A glutamine on the target's C-terminal helix lay at the center of the modelled site, next to a β-strand with exposed backbone. The target was an LpdD-like chaperone-like domain-containing protein from Anaerotruncus, possibly a single domain of it, and the binder was an 81-residue minibinder. All structures and effects described here were computed, so each verdict rests on a prediction and not on an experiment.

Target sequence: MCEQFFQVEKQGIVLSARVIPMGEDLCVAVWGGDRPHIGCAAVGVPRESLCGGGGKSATISTLNLTGHKDDAVANLVADRLASARGRPAAVVCGVHIDGITREQIACVCELAKALAEQILQGMAELHH

Starting binder sequence: GEEKEYIIEAYDPKEDEEYTLILTESYVNSLSPDITVTKQKSDNLSISVTKPETEEEKYLEVEITNKYDGKEEKKKLIINV

Backbone model:
């Protein structure tokens, strides 16, 4: 079976992901923009609420190699996947857009959230 | 279940397989307007879904892309939601 591939686009900005299941855990590569690279790695590890509420959360460990915009995407994706699935998720990310504007940064964040949701939906469909 | 589902069927001519993508009503309602979501189903088959921002009837624009013999072929369809 081929690796899972997901892609989201808005206003000419494209974020792509490849997902490799490692048992029930996820290994995810995320890239986008003009120059794909590795700028950040983040690992989300699920944890239970200390107050006994029904909320799901994850502890995120982040390794930055280059830009800070990569860590925002990596952290968003790792946090959402680990929190929702109750399993570790490792995310390696490189997103670079030359001369990125504030509006484009907001778009990238919106796309990162959408990408995480698509991965969740896609992995739920394969869990049979 | 009780939730409405939208079914997209696609054929992968290289693998000679049919592929079914099921979108629930909840999933469609959660889509951000004008974000195109592409799902890669095989090395040769992808399905792109966009819910355009509209003031009137809601619909999905769907594009099925097949890569075959070095060519890209696209099929477009509309799903009313």
């Amino acid at each position: 079976m081929c690796e899972q591939f997901f892609q989201v686009e808005k206003q000419g900005i494209v974020l792509s992901a490849r997902v490799i299941p490692m048992g029930e855990d996820l290994c995810v590569a995320v890239w986008g923009g003009d120059r794909p690279h590795i700028g950040c790695a983040a690992v989300g590890v699920p944890r239970e609420s200390l107050c006994g509420g029904g909320g799901k959360s994850a502890t995120i460990s982040t390794l930055n190699l280059t830009g800070h915009k990569d860590d925002a995407v990596a952290n968003l994706v790792a946090d959402r996947l680990a929190s929702a699935r109750g399993r570790p998720a490792a995310v390696v990310c490189g997103v670079h857009i030359d001369g990125i504007t504030r509006e484009q940064i907001a778009c990238v964040c919106e796309l990162a959230k959408a990408l995480a949701e698509q991965i969740l939906q896609g992995m739920a469909e394969l869990h049979h | 279940g009780e939730e409405k589902e939208y079914i997209i069927e696609a054929y992968d001519p290289k693998e000679d397989e049919e592929y079914t993508l099921i979108l629930t009503e909840s999933y469609v309602n959660s889509l951000s307007p004008d974000i195109t979501v592409t799902k890669q189903k095989s090395d040769n088959l992808s399905i792109s879904v966009t819910k355009p921002e509209t003031e009137e009837e809601k619909y999905l624009e769907v594009e099925i892309t097949n890569k075959y013999d070095g060519k890209e072929e696209k099929k477009k369809l509309i799903i009313n939601v």

In the starting model, the binder's third strand paired with target residues Q7 and E9, while its first helix and third strand both met the central glutamine, target Q118. Edits always refer to the binder. Each design was made from, and compared with, the best design up to that point, called the parent.

The first design combined P33R, D34Q and T38S. Binder loop residues P33 and D34 had grazed target K10, D34 also lay near target E9, and T38 had paired backbone to backbone with target Q7. Introduced together, these edits were a large setback for predicted binding. No reliable pose emerged. Losing both a rigid proline and a strand-favoring threonine may have loosened this segment, but the effects could not be separated.

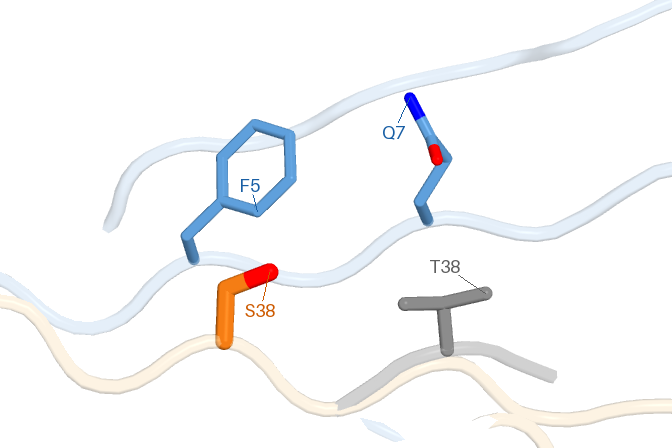
T38S on the parent's pose near target F5 and Q7, with the old side chain in gray, the new one in orange and target residues in blue. The close-ups each come from a single predicted structure, whose polar contacts are dashed; the discussion ignores those that don't recur across predictions.

The next design carried P33L, T36H and Q40F. Besides the light contact of P33 with target K10, the parent had a backbone hydrogen bond from T36 to target E9, and Q40 lay against target F5. Predicted binding of this mutant was greatly diminished. It could not be placed with confidence, so the cause remained unassigned, although two of the edits fell on the pairing strand.

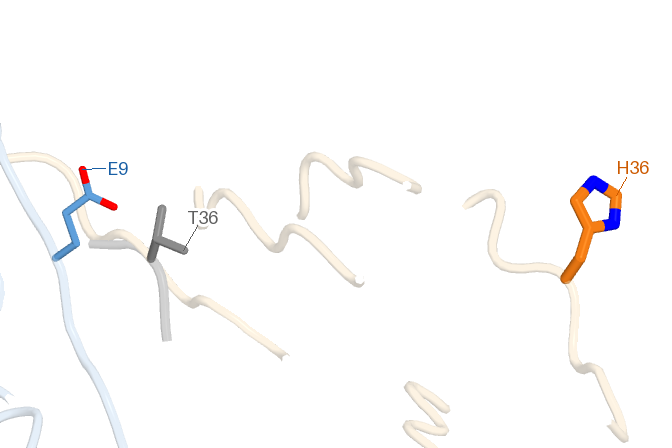
T36H on the parent's pose, beside target E9.

L31K replaced a loop leucine that only brushed target Q118. The edit probably left the binder binding far less tightly, according to the prediction. The complex had no dependable pose, and so faint a contact did not explain the loss. The leucine may have supported the binder's own loop in a way that a charged lysine could not.

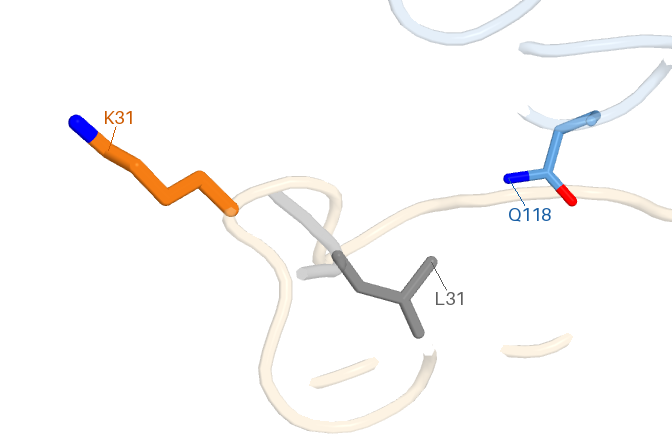
L31K on the parent's pose, near target Q118.

I35H altered a loop residue nestled among target V8, K10, E110, L111 and A114. In this binder, the edit was a severe setback for computed binding. Again no pose was trustworthy. The isoleucine had occupied a largely nonpolar patch between the target's strand and helix, which a flat, polar imidazole would likely fill poorly.

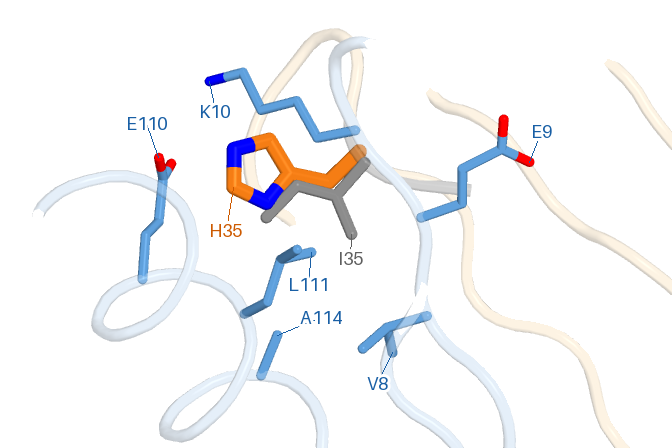
I35H on the parent's pose, among target V8, K10, E110, L111 and A114.

Y27F removed the hydroxyl from a first-helix tyrosine that had hydrogen-bonded to target Q118 and rested on Q118 and Q121. The mutant's predicted binding was enhanced, and it became the parent. F27 still lay against target Q121, while binder S30 now hydrogen-bonded to Q118. The ring thus appeared to be the useful part, with the hydroxyl's polar role available to a neighbor.

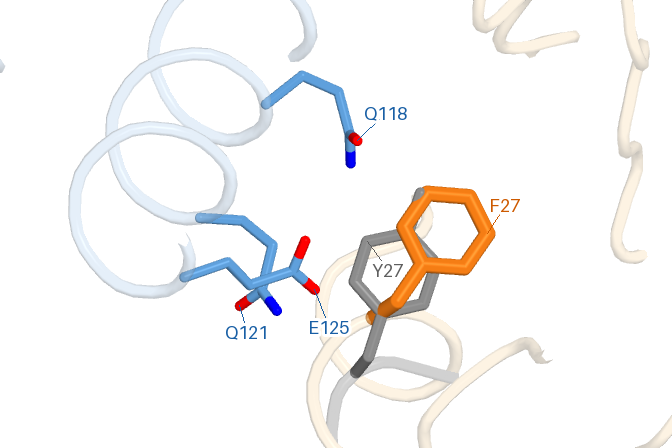
Y27F with the old binder laid onto the new pose, beside target Q118, Q121 and E125.

K39Y changed a third-strand lysine that had only marginal contact with target E125. The model suggested that this left the binder holding the target more tightly, and the edit was carried forward. Y39 packed against target F6 and Q118 and hydrogen-bonded to Q121. The pose shifted, bringing the backbone of binder I22 into hydrogen bonds with target Q121 and E125, and F27 against target E117. The S30 hydrogen bond and the contact of I35 with target V8 were lost. Tyrosine plausibly suited the position because it could span the target's strand and helix while offering a polar tip.

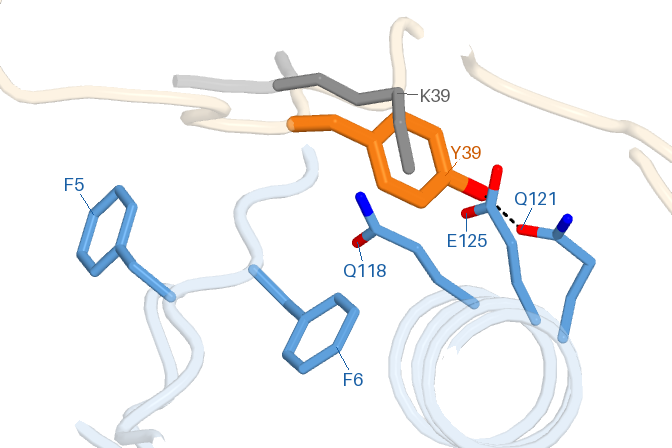
K39Y among target F5, F6, Q118, Q121 and E125.

P33K, V37I and K41R were then made together. P33 had skimmed target K10, V37 had packed against target V8 and Q118, and K41 had formed a salt bridge with target E125. The combination was a major setback for predicted binding. The binder moved, leaving I37 against target I60 and N75, K33 just touching target S57, and R41 without a steady partner. I35 lost target E110 and A114, and I22 lost its bond to target E125. Departure from the original site probably accounted for the result, though no single edit could be blamed.

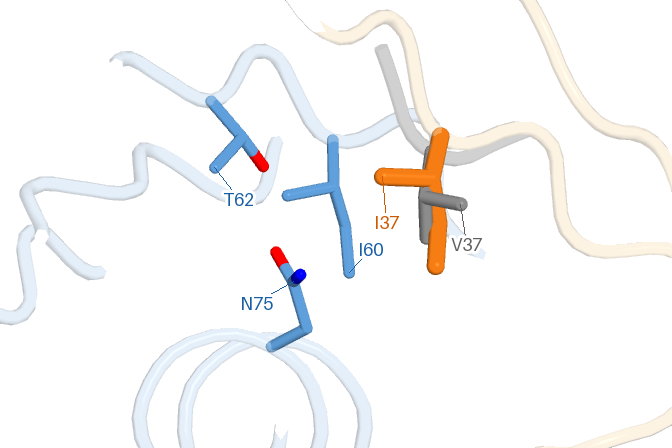
V37I with the old binder laid onto the new pose, near target I60, T62 and N75.

L21K placed a charge on the second strand, where leucine had lightly touched target Q121 and E125. For this mutant, computed binding was diminished. K21 formed a salt bridge with target E125, but binder K41 lost its own, and the I22 backbone bond to E125 disappeared. The new ion pair seemed to displace existing interactions instead of adding to them.

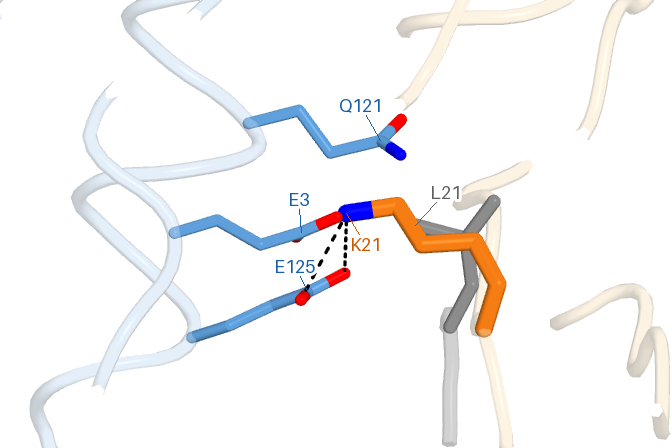
L21K near target E3, Q121 and E125.

T38F enlarged a third-strand residue whose backbone hydrogen-bonded to target Q7 and Q118. By the prediction, the binder probably held the target about as tightly as before, and the parent was retained. Both backbone bonds survived, and the ring settled on target Q7 and E9. Binder S30 and P33 gained contacts, whereas Y39 lost target F6, Q40 lost target F5 and I22 lost its bond to target E125. Gains and losses apparently balanced.

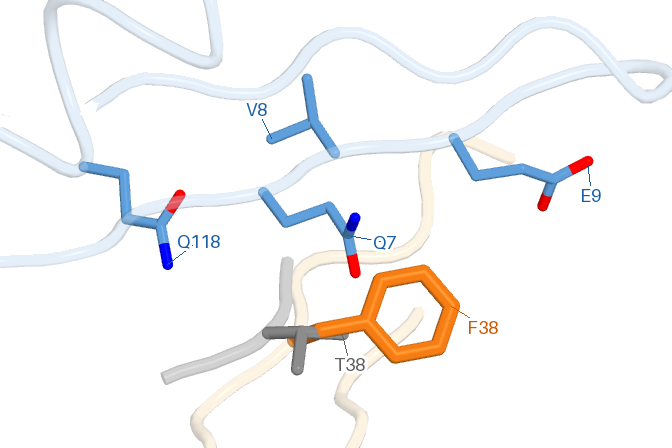
T38F beside target Q7, V8, E9 and Q118.

P33S exchanged, on its own, the loop proline at the fringe of target K10. Introduced into this binder, it was a setback for predicted binding. Serine made the same faint contact, so the interface offered no explanation. Proline may have helped by stiffening the loop leading to I35, which would also fit the poor showing of the earlier designs that replaced it.

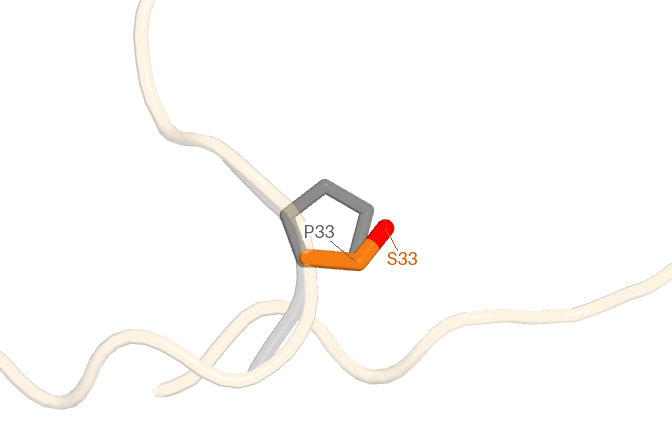
P33S, with no target residue close enough to be drawn.

L21I substituted an isomer for the leucine bordering target Q121 and E125. The mutant's modelled binding was reduced. I21 retained only a slight touch on target E125, and the salt bridge from binder K41 was lost, as it had been with L21K. Leucine's particular shape, and not hydrophobicity alone, seemed to keep this region in order.

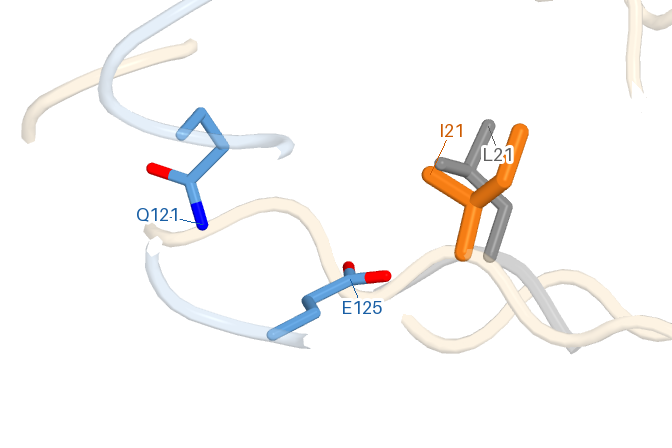
L21I near target Q121 and E125.

F27L replaced the ring that lay across target E117, Q118 and Q121. This was expected to leave the binder much less tightly bound. L27 reached only target Q121. Binder I35 regained target V8 and Y39 hydrogen-bonded to target Q118, but Y39 lost target F6, and the backbone bonds from I22 to target E125 and from T38 to Q118 were gone. A broad aromatic face was probably needed to cover this stretch of helix.

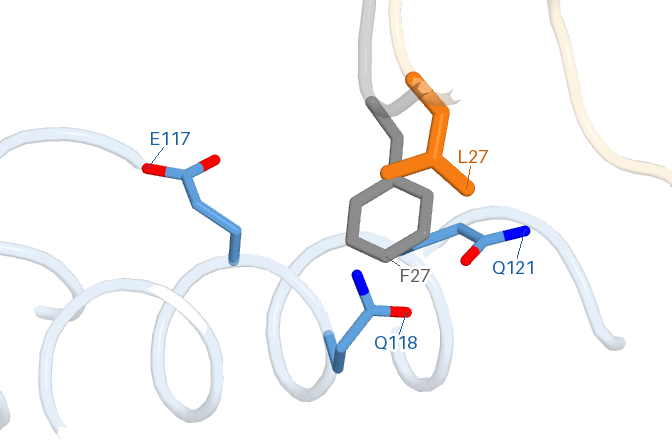
F27L beside target E117, Q118 and Q121.

Y39I removed the tyrosine that contacted target F6 and Q118 and hydrogen-bonded to Q121. In this parent, the edit was a large setback for computed binding. I39 kept only the contact with target Q118, and a new backbone bond between binder Q40 and target F5 did not compensate. The short, branched side chain evidently could neither span the groove nor supply the hydrogen bond.

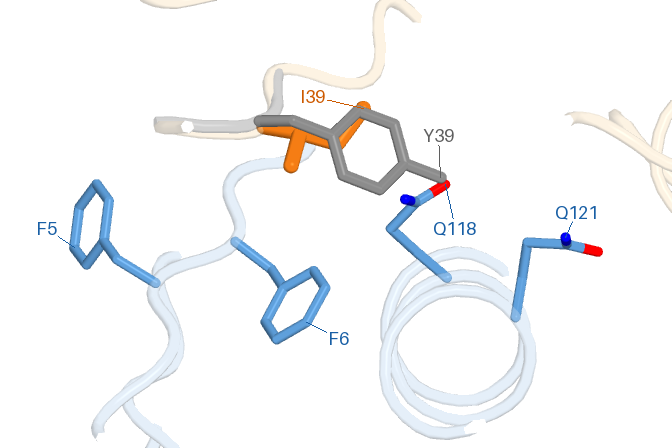
Y39I among target F5, F6, Q118 and Q121.

Another design combined E18P, V37L and K41L. Loop residue E18 had no steady target contact, V37 lay against target V8 and Q118, and K41 was paired with target E125. Predicted binding of the mutant was enhanced, and all three edits passed into the new parent. L37 packed on target Q118, L41 met target L126, and P18 grazed target H127 and H128. Binder E15 and the E17 backbone hydrogen-bonded to H128, and Y19 packed against it, although a backbone bond from I22 to target E125 was lost. The gain likely came from engaging the target's C-terminal tail, but no edit could be credited alone.

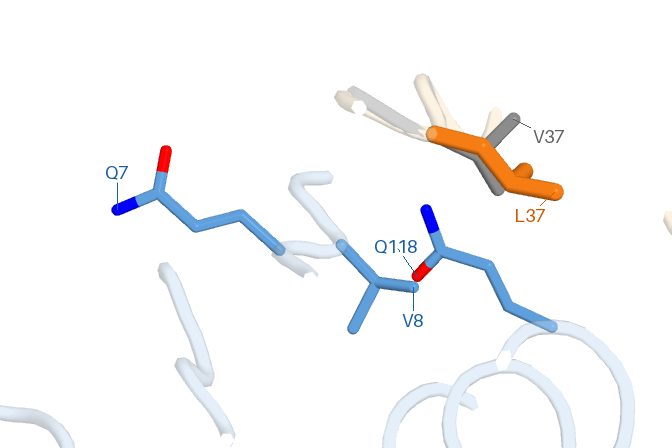
V37L beside target Q7, V8 and Q118.

N80P altered the binder's sixth strand, at a residue with no stable target contact. It probably left binding just as tight in the prediction, and was not adopted. P80 likewise made no lasting contact. Proline usually disrupts strands, but so near the chain end it may have had little to disturb.

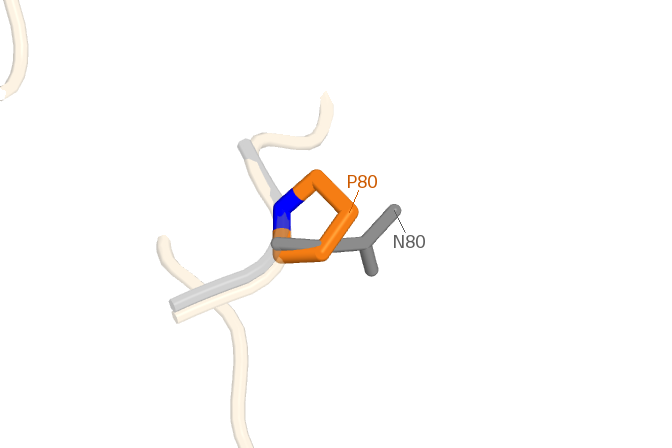
N80P, with no target residue near enough to be shown.

D16G, Y39W and T50I were introduced together. Neither loop residue D16 nor fourth-strand T50 had steadily touched the target, whereas Y39 packed on target F6, Q118 and Q121 and hydrogen-bonded to Q121. These edits were a setback for modelled binding. W39 kept F6 and Q118 but lost Q121, which gained a hydrogen bond from binder T24. G16 and I50 made no steady contact. Binder E15 and E17 released target H128, and I22 lost its backbone pairing with target E125. The bulkier ring or a more flexible loop could each have contributed.

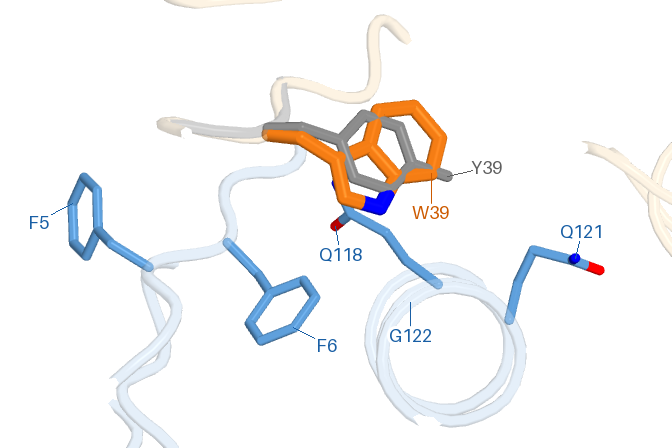
Y39W among target F5, F6, Q118, Q121 and G122.

The following design carried E15Q, L23F and L41F. E15 had hydrogen-bonded to target H128, second-strand L23 had just reached target Q121, and L41 had packed against target L126. The mutant showed diminished predicted binding. F23 gained packing on Q121, but neither Q15 nor F41 held a steady contact. Binder E17 lost target H128, and I22 came away from target E125. A weaker hold on the tail seemed to outweigh the added packing.

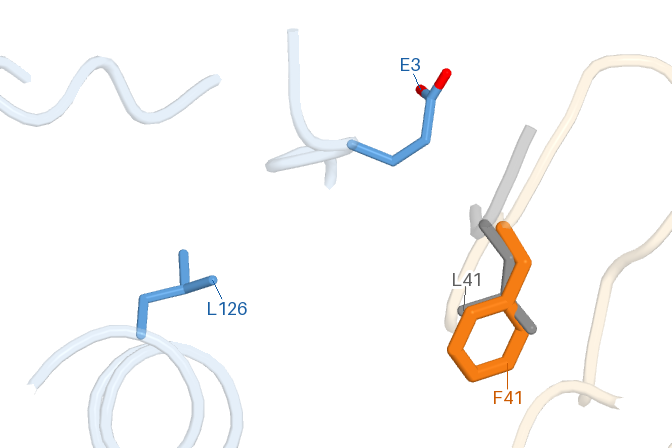
L41F near target E3 and L126.

L37E put a carboxylate in place of the third-strand leucine resting on target Q118. The prediction was that this left the binder binding far less tightly. E37 still touched Q118, but binder E17 lost its bond to target H128, and I22 lost its pairing and packing with target E125. Partly burying a charge between the target's strand and helix was probably costly and may have disturbed the fit further along.

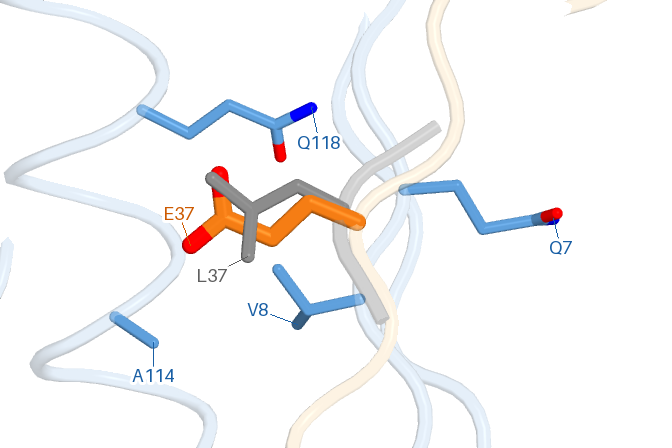
L37E among target Q7, V8, A114 and Q118.

D34G, Y39F and L41F were also combined. D34 had lain at the edge of target E9 and K10, Y39 had contacted target F6, Q118 and Q121, and L41 had touched target L126. Introduced into this binder, they were a large setback for predicted binding. G34 and F41 kept similar contacts, and binder L37 gained target V8. F39 packed on target F6, Q118 and G122 but could not hydrogen-bond to Q121, and binder E15, E17 and Y19 all lost target H128. The missing hydroxyl was a plausible cause, though the other edits could not be excluded.

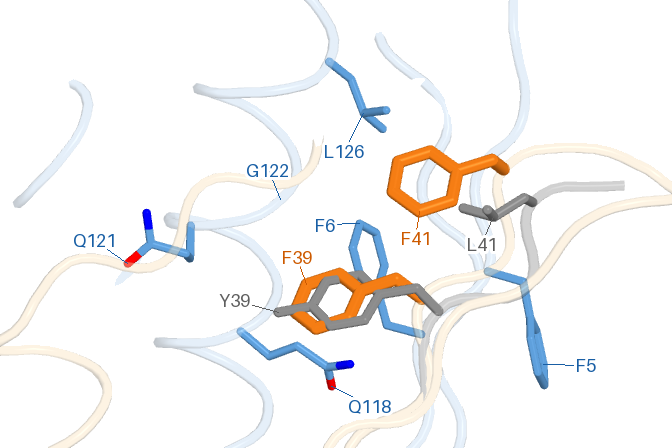
Y39F and L41F among target F5, F6, Q118, Q121, G122 and L126.

The best design overall carried E18P, Y27F, V37L, K39Y and K41L. Its predicted binding was far better than that of the starting binder, and its interface was modelled with confidence.

Best binder sequence: GEEKEYIIEAYDPKEDEPYTLILTESFVNSLSPDITLTYQLSDNLSISVTKPETEEEKYLEVEITNKYDGKEEKKKLIINV

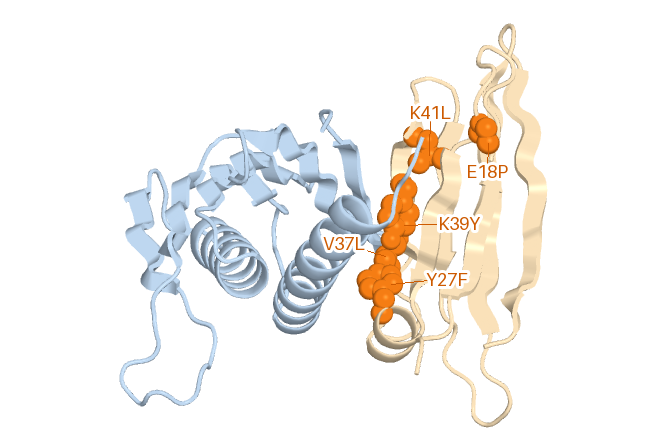
The whole final complex, with the target in pale blue, the binder in pale orange and side chains that differ from the start as orange spheres.

For this target, the predictions favored a binder that paired the backbone of T36, T38 and Q40 with target E9, Q7 and F5, and covered the adjacent helix with well-fitted side chains. These were isoleucine at binder position 35 for the patch around target L111 and A114, phenylalanine at 27 across target E117, Q118 and Q121, and a nonpolar residue such as leucine at 37. Position 39 did best with tyrosine, whose ring reached target F6 and whose hydroxyl could bond to Q121. The favored design also held the target's tail, with binder L21 and L41 against L126, the backbone of T20 and I22 paired with H127 and E125, and E15, E17 and Y19 around H128.

The predictions disfavored charged or polar replacements at binder positions 21, 31, 35 and 37, smaller aliphatic residues at 27 and 39, and isoleucine at 21. They also favored keeping P33, which, like L31, mattered despite little target contact. Phenylalanine at 41 and other aromatics at 39 appeared only in poorer combinations, so the evidence against them was less direct.